Single-residue variants of an antibody Fv against an Hpt domain-containing protein

The target is an Hpt domain-containing protein from Negativibacillus massiliensis, with the sequence: MDFLAAMESIGVDSQTVLRRFSGMEMLWKKFVFRFPEDPTYSSLEQAVLKQEDEEIERQAHALKGVAANLGFDQLSQHANQIVQLVRQRPEGYRDMIKQEWEQLKAVYQKVLDAINCCKQ

The starting Fv, numbered sequentially along each of its VH and VL chains, is: VH: EVQLVQSGAEVKKPGSSVKVSCKASGGTFSRGAMSWVRQAPGQGLEWMGGILIEFDFTNYAQKFQGRVTITADESTSTAYMELSSLRSEDTAVYYCARLDSILTPKDASWGQGTLVTVSS VL: NFMLTQPHSVSESPGKTVTISCTRSSGSIGDNYIYWYQQRPGSAPTTVIYRHDERPSGVPDRFSGSIDSSSNSASLTISGLKTEDEADYYCQSYDIPILFGVFGGGTKLTVL

Predicted structure:
């Protein structure tokens, strides 16, 4: 599958991301192909499973940033929601984090699938 | 932990070139970035350029474009910065700094610095 | 194509709190990670804050970092000041792609 087609299939706004990378599509592509190897997602998973609030916030904040920089806006939005839940701690926030995590996990898998399709 | 050891101090004549080495130990050399930063006597830190080692991608500050060349040798875990057409204002301490991750970089490791003196 | 502006110097008494600002001239402060470095005379810089507000291992928790979108700035806050905190402090923004980039001009902290 073509790289741009794969990114657009998961909602990436390629023009906005390319401006961030100064039009260097090949550099953007190299960063995207590195993304599955970044330990931030698995570190967040462990923190959620262990209910370690400070680590959840730290890893979710990192994932929010990386995802936004690469154009994975849905993934970044779910990560940001987890950050806000840990910071605000509304009543029932731990159940809300678990629900948000399940949505984040589904979007993350869609990102991985798109990357694998254009890696060959 | 990552340690960076730089080559020794050098005295150079105007118009010549200098090549400073920065050997890394610890971590995974190819997976990171190496930057070069200089500091003239009594002045602040000035970024010169850097390399994404795995991608062999370099980026240089506009001020140094055309005079600086940054390279890396993965087999020896050593990065190099060569500055040509030296002038007296190039007298400075030259630092290498390393990031072990390119997506979610953590703290930077710094070399000990290399004094380059340009005088006749 | 932007600058990071820091106050030239700050001073405060031992035990007190100081805040060093770092203002970005164009673009958003939050678009890129902000780092803070401490440099004592004759020594290489060391990282005291990375990715806006995280501390490396071994850095005391009295060092904290933050960013503020409304003022387009980052801040380094050092509480419980000690004489050993007397140093130059630099902020840095990493532009996209992930490489070092723009440094602030540096702030000399004096502990009286």
């Amino acid at each position: 599958m073509d790289f741009l087609a794969a990114m657009e299939s998961i909602g990436v706004d390629s023009q906005t991301v390319l401006r961030r990378f100064s039009g260097m599509e090949m550099l953007w592509k190299k960063f995207v192909f590195r993304f599955p190897e970044d330990p931030t997602y698995s570190s967040l998973e462990q923190a959620v499973l262990k209910q370690e609030d400070e680590e959840i916030e730290r890893q979710a904040h990192a994932l929010k940033g990386v995802a936004a920089n690469l154009g994975f806006d849905q993934l970044s939005q779910h990560a940001n929601q987890i950050v806000q839940l840990v910071r605000q701690r509304p009543e029932g926030y731990r159940d809300m984090i678990k629900q948000e995590w399940e949505q984040l996990k589904a979007v993350y898998q869609k990102v991985l699938d798109a990357i694998n399709c254009c890696k060959q | 932990e990552v340690q960076l050891v730089q080559s020794g101090a050098e005295v150079k004549k105007p118009g010549s070139s200098v090549k400073v080495s920065c050997k890394a130990s610890g971590g995974t050399f190819s997976r990171g970035a190496m930057s070069w930063v200089r500091q003239a006597p009594g002045q602040g830190l000035e970024w010169m350029g850097g390399i994404l080692i795995e991608f062999d991608f370099t980026n240089y500050a506009q001020k140094f474009q055309g005079r600086v060349t940054i390279t890396a040798d993965e087999s020896t875990s050593t990065a190099y910065m060569e500055l040509s057409s030296l002038r007296s204002e190039d007298t400075a301490v030259y630092y290498c700094a390393r990031l072990d991750s390119i997506l979610t970089p953590k703290d930077a490791s710094w070399g000990q610095g290399t004094l380059v003196t340009v005088s006749s | 194509n932007f600058m990071l502006t820091q106050p030239h110097s700050v001073s405060e008494s031992p035990g007190k709190t100081v805040t060093i600002s770092c203002t970005r001239s164009s673009g958003s402060i939050g678009d890129n990670y902000i780092y803070w470095y401490q440099q004592r005379p004759g020594s290489a810089p060391t990282t005291v804050i990375y990715r806006h507000d995280e501390r490396p291992s071994g850095v005391p928790d009295r060092f904290s970092g933050s960013i503020d979108s409304s003022s387009n700035s980052a801040s380094l806050t050092i509480s419980g000041l000690k004489t050993e905190d007397e140093a130059d402090y630099y902020c840095q923004s990493y532009d996209i792609p992930i490489l070092f980039g723009v440094f602030g001009g540096g702030t000399k902290l004096t502990v009286l």

All structures and outcomes described here come from computational prediction, and none has been measured in the laboratory.

The first candidate carries VH Ser101Lys, in CDR-H3. Benchmarked against the starting design, the initial incumbent, it ranks about equally for predicted binding. Neither serine nor lysine makes steady contact with the target, which may explain why the added length and charge matter little. VL Ile98 gains a contact with target Met24, but the replacement is not retained.

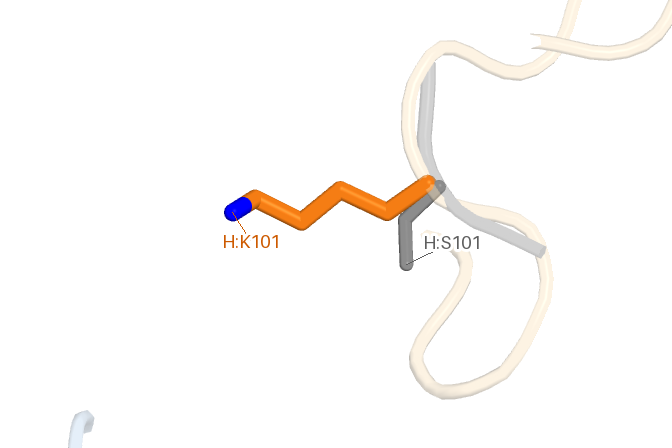
VH Ser101Lys, with the old side chain in gray and the new in orange; target residues, blue in the close-ups, are here too distant to be drawn. These views use one predicted model apiece and draw its polar contacts as dashes; the discussion ignores those that don't recur across predictions.

As a variant of the incumbent, VH Leu103Lys is predicted to be a far weaker binder. The CDR-H3 leucine rests against Phe31 and Leu70, two hydrophobic residues on the target's helices, whereas the lysine variant cannot be placed reliably. A plausible reason is the cost of bringing a charged amine into a nonpolar patch.

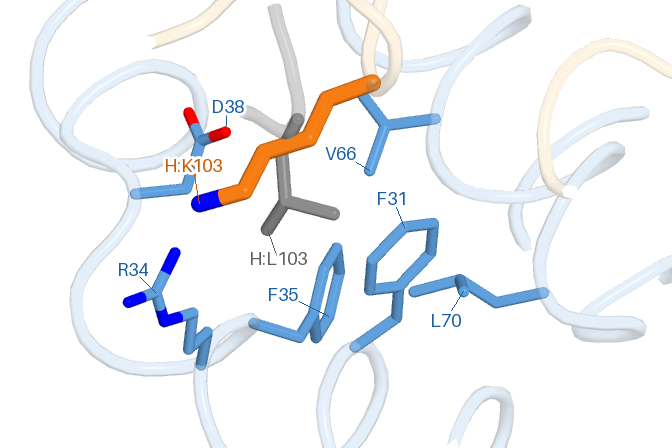
VH Leu103Lys, shown with target Phe31, Arg34, Phe35, Asp38, Val66 and Leu70.

The next candidate is VH Leu103Ser. Judged against the incumbent, its modelled hold on the target is much looser, and again no dependable bound arrangement emerges. Serine is short and polar, and probably cannot reproduce the packing against target Phe31 and Leu70. Together, the two replacements suggest a need for hydrophobic bulk, and the leucine stays.

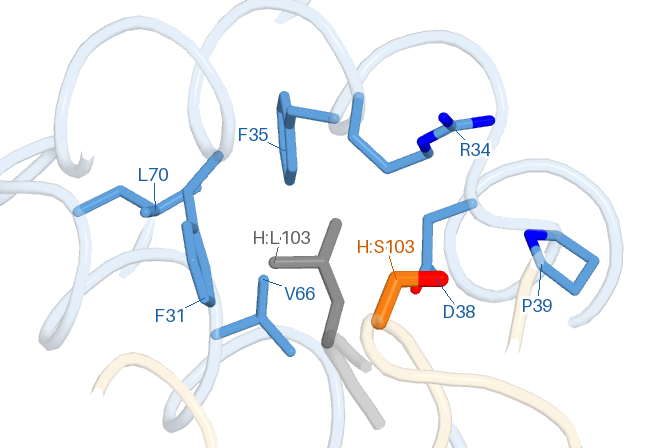
VH Leu103Ser, superimposed on the incumbent's pose, with target residues including Phe31 and Leu70.

Against the incumbent, VH Glu54Tyr loses on predicted affinity. The CDR-H2 glutamate forms a salt bridge with target Arg34, which a neutral tyrosine cannot supply. Loss of that charge pairing is the likely cause, although the variant's position is too uncertain to show what the ring does instead.

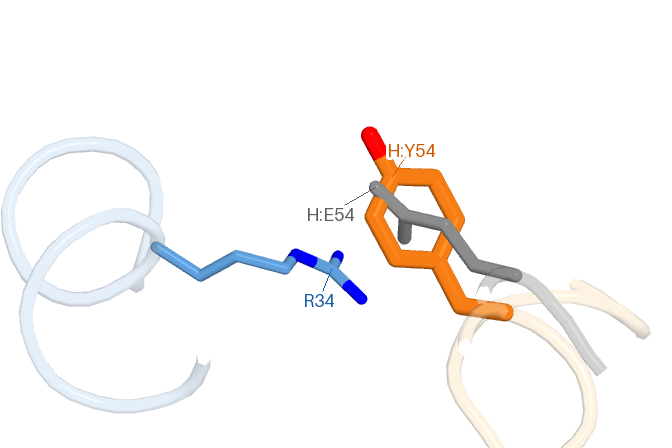
VH Glu54Tyr, shown with target Arg34.

VH Phe57Ala, in the same loop, ranks below the incumbent for computed binding. The phenylalanine lies against target Met24 and Leu27, while the alanine variant yields no trustworthy model of the complex. Cutting the side chain back to a methyl group presumably leaves these nonpolar residues uncovered.

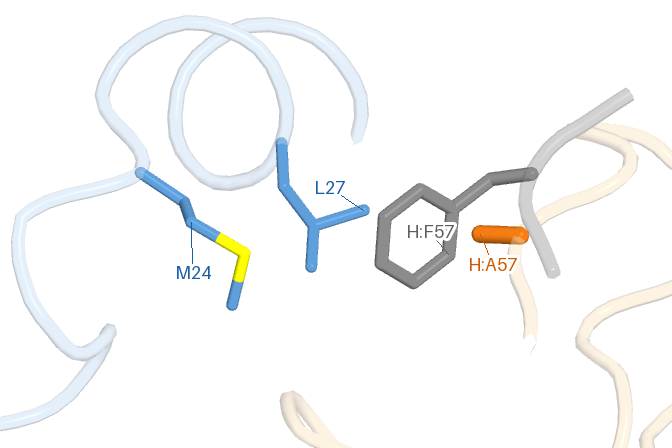
VH Phe57Ala, shown with target Met24 and Leu27.

VH Phe55Thr, also in CDR-H2, is expected to bind far more weakly than the incumbent. The original ring contacts target Lys30 and Phe31, whose aliphatic stem and aromatic face both suit a broad nonpolar partner. With threonine, the binding mode is unresolved; its small, branched side chain probably cannot span that surface.

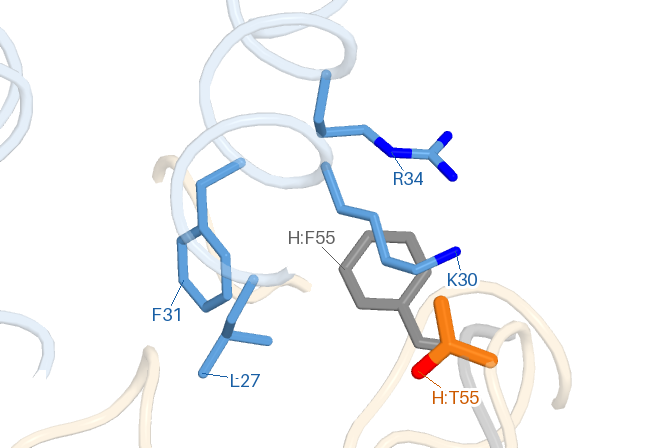
VH Phe55Thr, superimposed on the incumbent's pose, with target Leu27, Lys30, Phe31 and Arg34.

With VH Phe55Gln, the predicted hold on the target is looser than the incumbent's. Glutamine reaches further than threonine, but offers a polar amide where the ring meets target Lys30 and Phe31. This variant also lacks a reliable placement, so the need for a ring remains an inference. The starting design is still the incumbent.

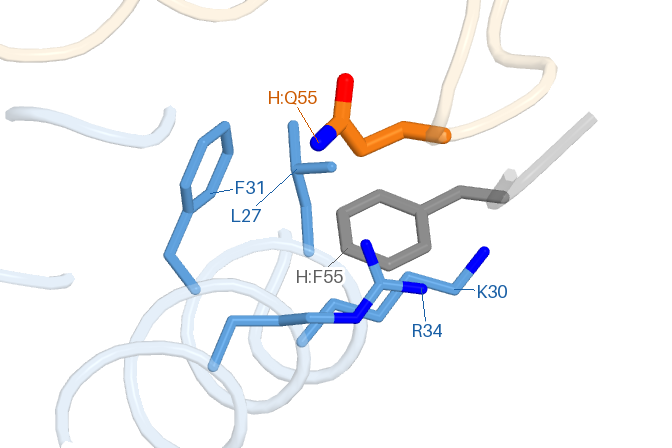
VH Phe55Gln, shown with target Leu27, Lys30, Phe31 and Arg34.

VH Ile102Gln, in CDR-H3, roughly ties with the incumbent on predicted affinity. Isoleucine only grazes target Phe31, whereas glutamine packs against it and forms a hydrogen bond to target Arg34. VL Ile98 also meets target Met24. The cost of removing water from the amide may offset these gains, and the isoleucine is kept.

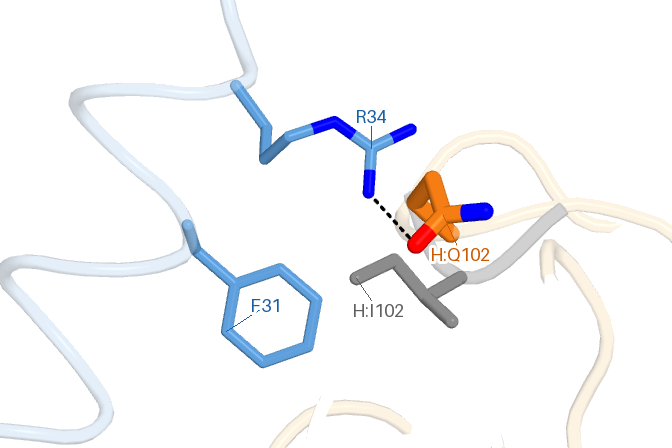
VH Ile102Gln, shown with target Phe31 and Arg34.

Benchmarked against the incumbent, VH Leu52Ile ranks higher for predicted binding. Leucine at this CDR-H2 position contacts target Phe31; isoleucine keeps that contact and also reaches target Leu27. Since the two residues are isomers, the benefit probably comes from shape, with branching nearer the backbone fitting this hydrophobic surface better. The candidate becomes the incumbent.

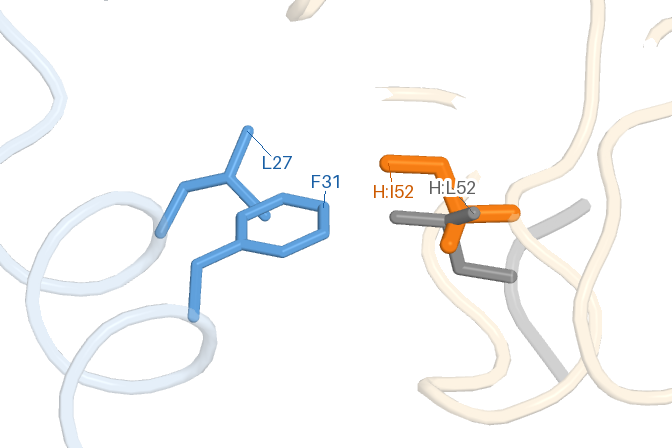
VH Leu52Ile, shown with target Leu27 and Phe31.

As a variant of this new incumbent, VH Arg31Lys is computed to be a weaker binder. The CDR-H1 arginine packs against target Arg34 despite their like charges, whereas lysine has no steady contact. VH Phe55 gains a contact with the same target arginine. Lysine may retain the electrostatic cost without the compensating packing, and it is not adopted.

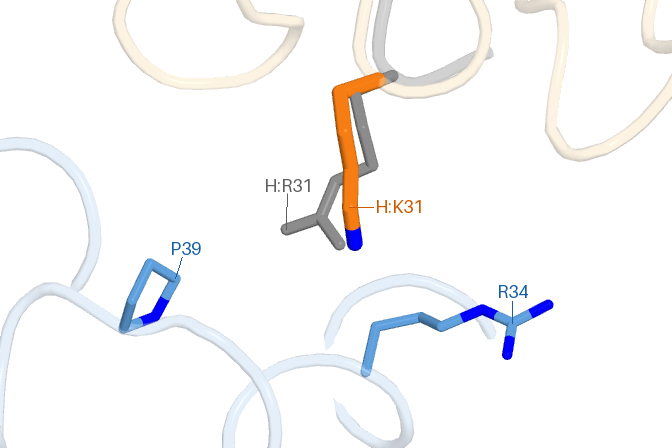
VH Arg31Lys, shown with target Arg34 and Pro39.

The next replacement is VL Tyr94Leu, in CDR-L3. Judged against the incumbent, its modelled hold is firmer. Neither residue contacts the target steadily, but new interactions appear elsewhere: VH Arg31 forms a salt bridge with target Glu37, VH Phe55 meets target Arg34, and VH Leu103 meets target Val66. The effect therefore seems indirect, perhaps through a resettling of neighbouring loops. The replacement is carried forward alongside VH Leu52Ile.

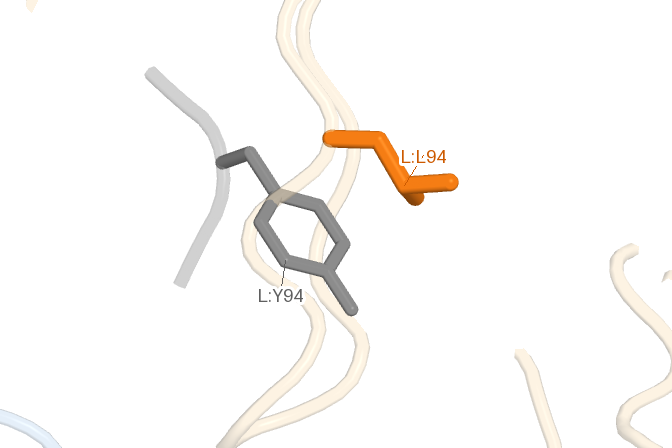
VL Tyr94Leu, with no target residue near enough to be drawn.

VH Phe55Gln, now made in the updated incumbent, loses heavily on predicted affinity. Here the phenylalanine lies across target Leu27, Lys30, Phe31 and Arg34, and makes a backbone hydrogen bond with that lysine. Glutamine retains only the packing against target Lys30, which supports the view that the ring holds a broad patch of the interface together.

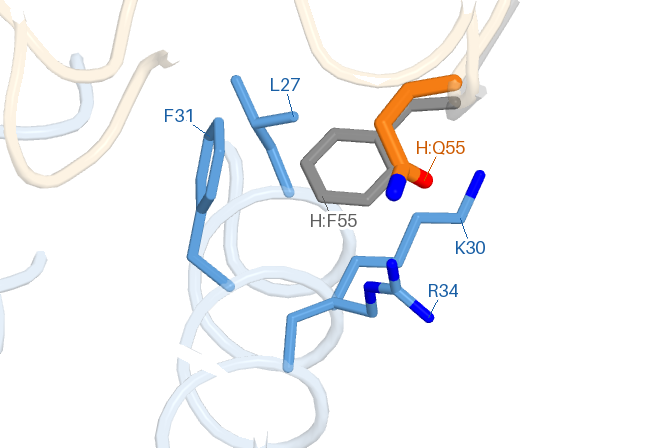
VH Phe55Gln in the updated design, shown with target Leu27, Lys30, Phe31 and Arg34.

VH Phe55Glu ranks far below the incumbent for predicted binding. Glutamate contacts target Lys30 and Arg34, forming a salt bridge with the latter, and VL Glu54 gains a hydrogen bond to target His61. However, the contacts with target Leu27 and Phe31 disappear, as does the backbone hydrogen bond. Complementary charge apparently cannot make up for the lost nonpolar packing, and the phenylalanine remains.

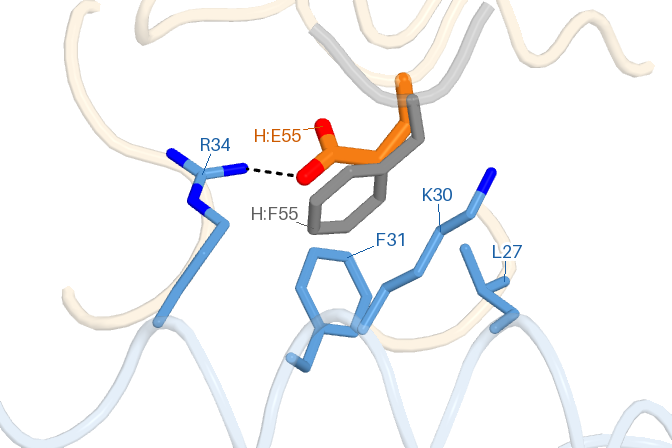
VH Phe55Glu, shown with target Leu27, Lys30, Phe31 and Arg34.

VH Ser101Tyr is expected to be a weaker binder than the incumbent. In this background the serine brushes target Asp38, while tyrosine makes similarly marginal contact with target Pro39. These contacts do not explain the decline, and the replacement is set aside.

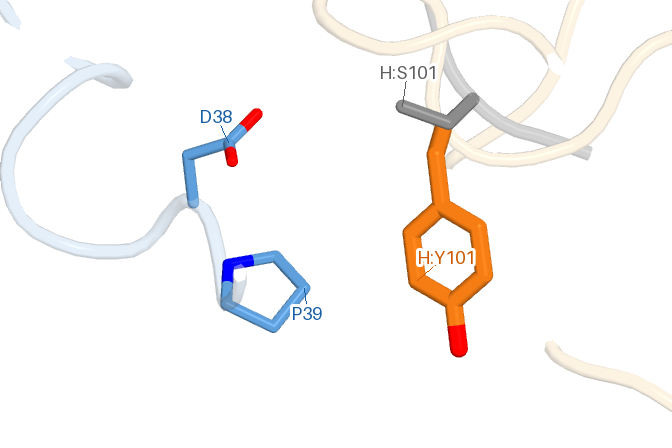
VH Ser101Tyr, shown with target Asp38 and Pro39.

With VH Thr104Lys, the computed hold is much looser than the incumbent's. The CDR-H3 threonine hydrogen-bonds to target Asp38 and fits against target Ala62 and Val66; lysine merely skims target His61, Gly65 and Val66. VL Ile98 gains a contact with target Ser22, but the salt bridge between VH Arg31 and target Glu37 is lost. The site appears to suit a compact residue bearing both a hydroxyl and a methyl group, and threonine stays.

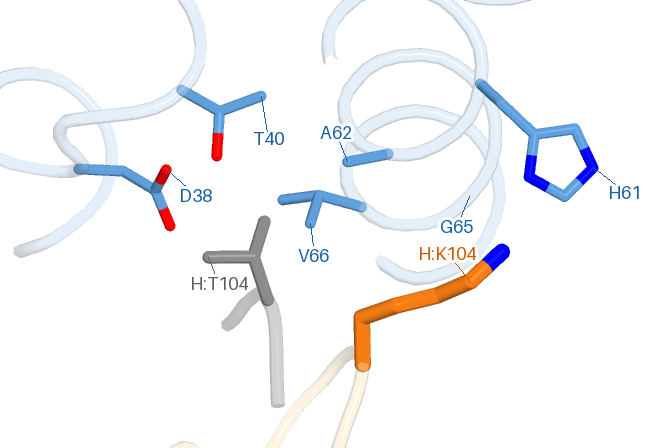
VH Thr104Lys, shown with target Asp38, Thr40, His61, Ala62, Gly65 and Val66.

Against the incumbent, VH Arg31Val approximately ties on predicted affinity. Arginine pairs with target Glu37 but also sits near the positive charge of target Arg34, which valine scarcely reaches. Removing an attraction and a repulsion together may leave the balance little changed. The incumbent keeps its arginine.

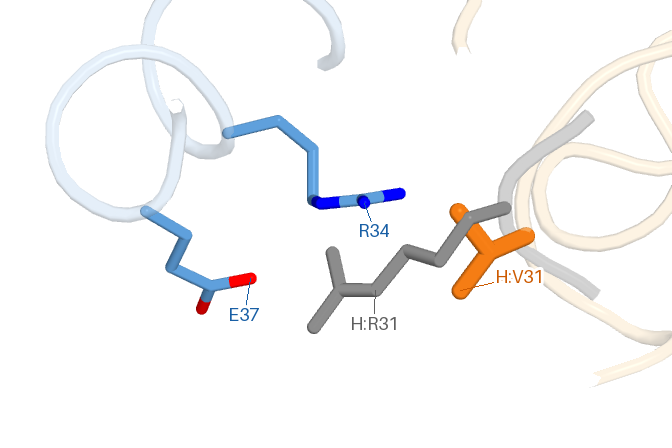
VH Arg31Val, shown with target Arg34 and Glu37.

Benchmarked against the incumbent, VL Pro97Leu ranks higher for predicted binding. The incumbent's CDR-L3 proline contacts target Phe21, whereas leucine extends across target Arg20, Phe21, Phe31 and Asn69. VL Tyr33 gains a hydrogen bond to target Asn69, while VL Ile98 loses its contact with target Met24. The larger nonpolar side chain probably fills the space beside the two target rings more completely, and a freer backbone may help. The replacement is retained.

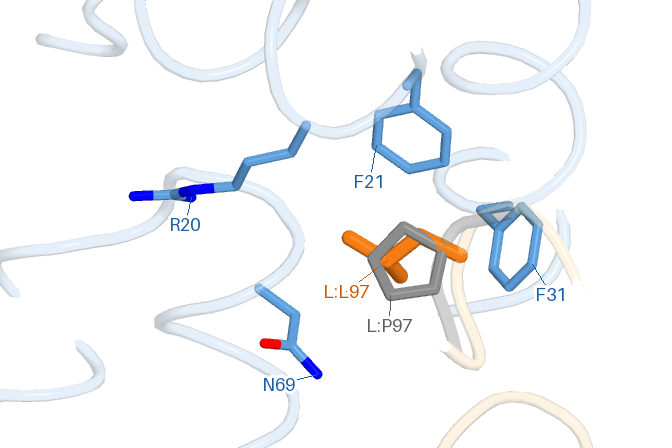
VL Pro97Leu, shown with target Arg20, Phe21, Phe31 and Asn69.

The best design of the series combines VH Leu52Ile, VL Tyr94Leu and VL Pro97Leu. It ranks far above the starting design for predicted binding, and its interface is modelled with confidence. Its sequence is: VH: EVQLVQSGAEVKKPGSSVKVSCKASGGTFSRGAMSWVRQAPGQGLEWMGGIIIEFDFTNYAQKFQGRVTITADESTSTAYMELSSLRSEDTAVYYCARLDSILTPKDASWGQGTLVTVSS VL: NFMLTQPHSVSESPGKTVTISCTRSSGSIGDNYIYWYQQRPGSAPTTVIYRHDERPSGVPDRFSGSIDSSSNSASLTISGLKTEDEADYYCQSLDILILFGVFGGGTKLTVL

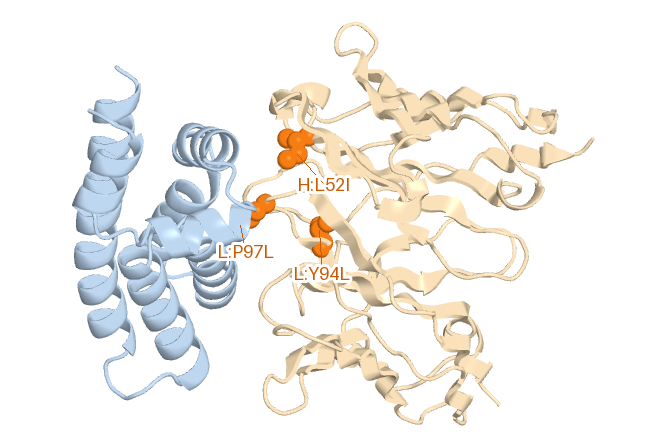
The final complex, with the target in pale blue, the binder in pale orange and the side chains that differ from the start as orange spheres.

The predictions favor a binder that surrounds target Phe31 and its neighbours with well-fitted nonpolar side chains. In CDR-H2, this means isoleucine at VH 52, phenylalanine at VH 55 across target Leu27, Lys30, Phe31 and Arg34, and phenylalanine at VH 57 against target Met24 and Leu27. In CDR-H3 it means leucine at VH 103, which in the final model lies against target Arg34, Asp38 and Val66. In CDR-L3, leucine is preferred at VL 97, beside target Phe21 and Phe31, and at VL 94, where it seems to act indirectly.

The favored polar residues are a glutamate at VH 54, paired with target Arg34, and a compact threonine at VH 104, hydrogen-bonded to target Asp38. Valine at VH 31, lysine at VH 101 and glutamine at VH 102 are tolerated without clear gain. The predictions argue against small, polar or charged substitutes at VH 55 and VH 103, alanine at VH 57, lysine at VH 31 or VH 104, and tyrosine at VH 54 or VH 101. On this surface, a new hydrogen bond or salt bridge does not by itself improve predicted binding, least of all when it costs hydrophobic packing.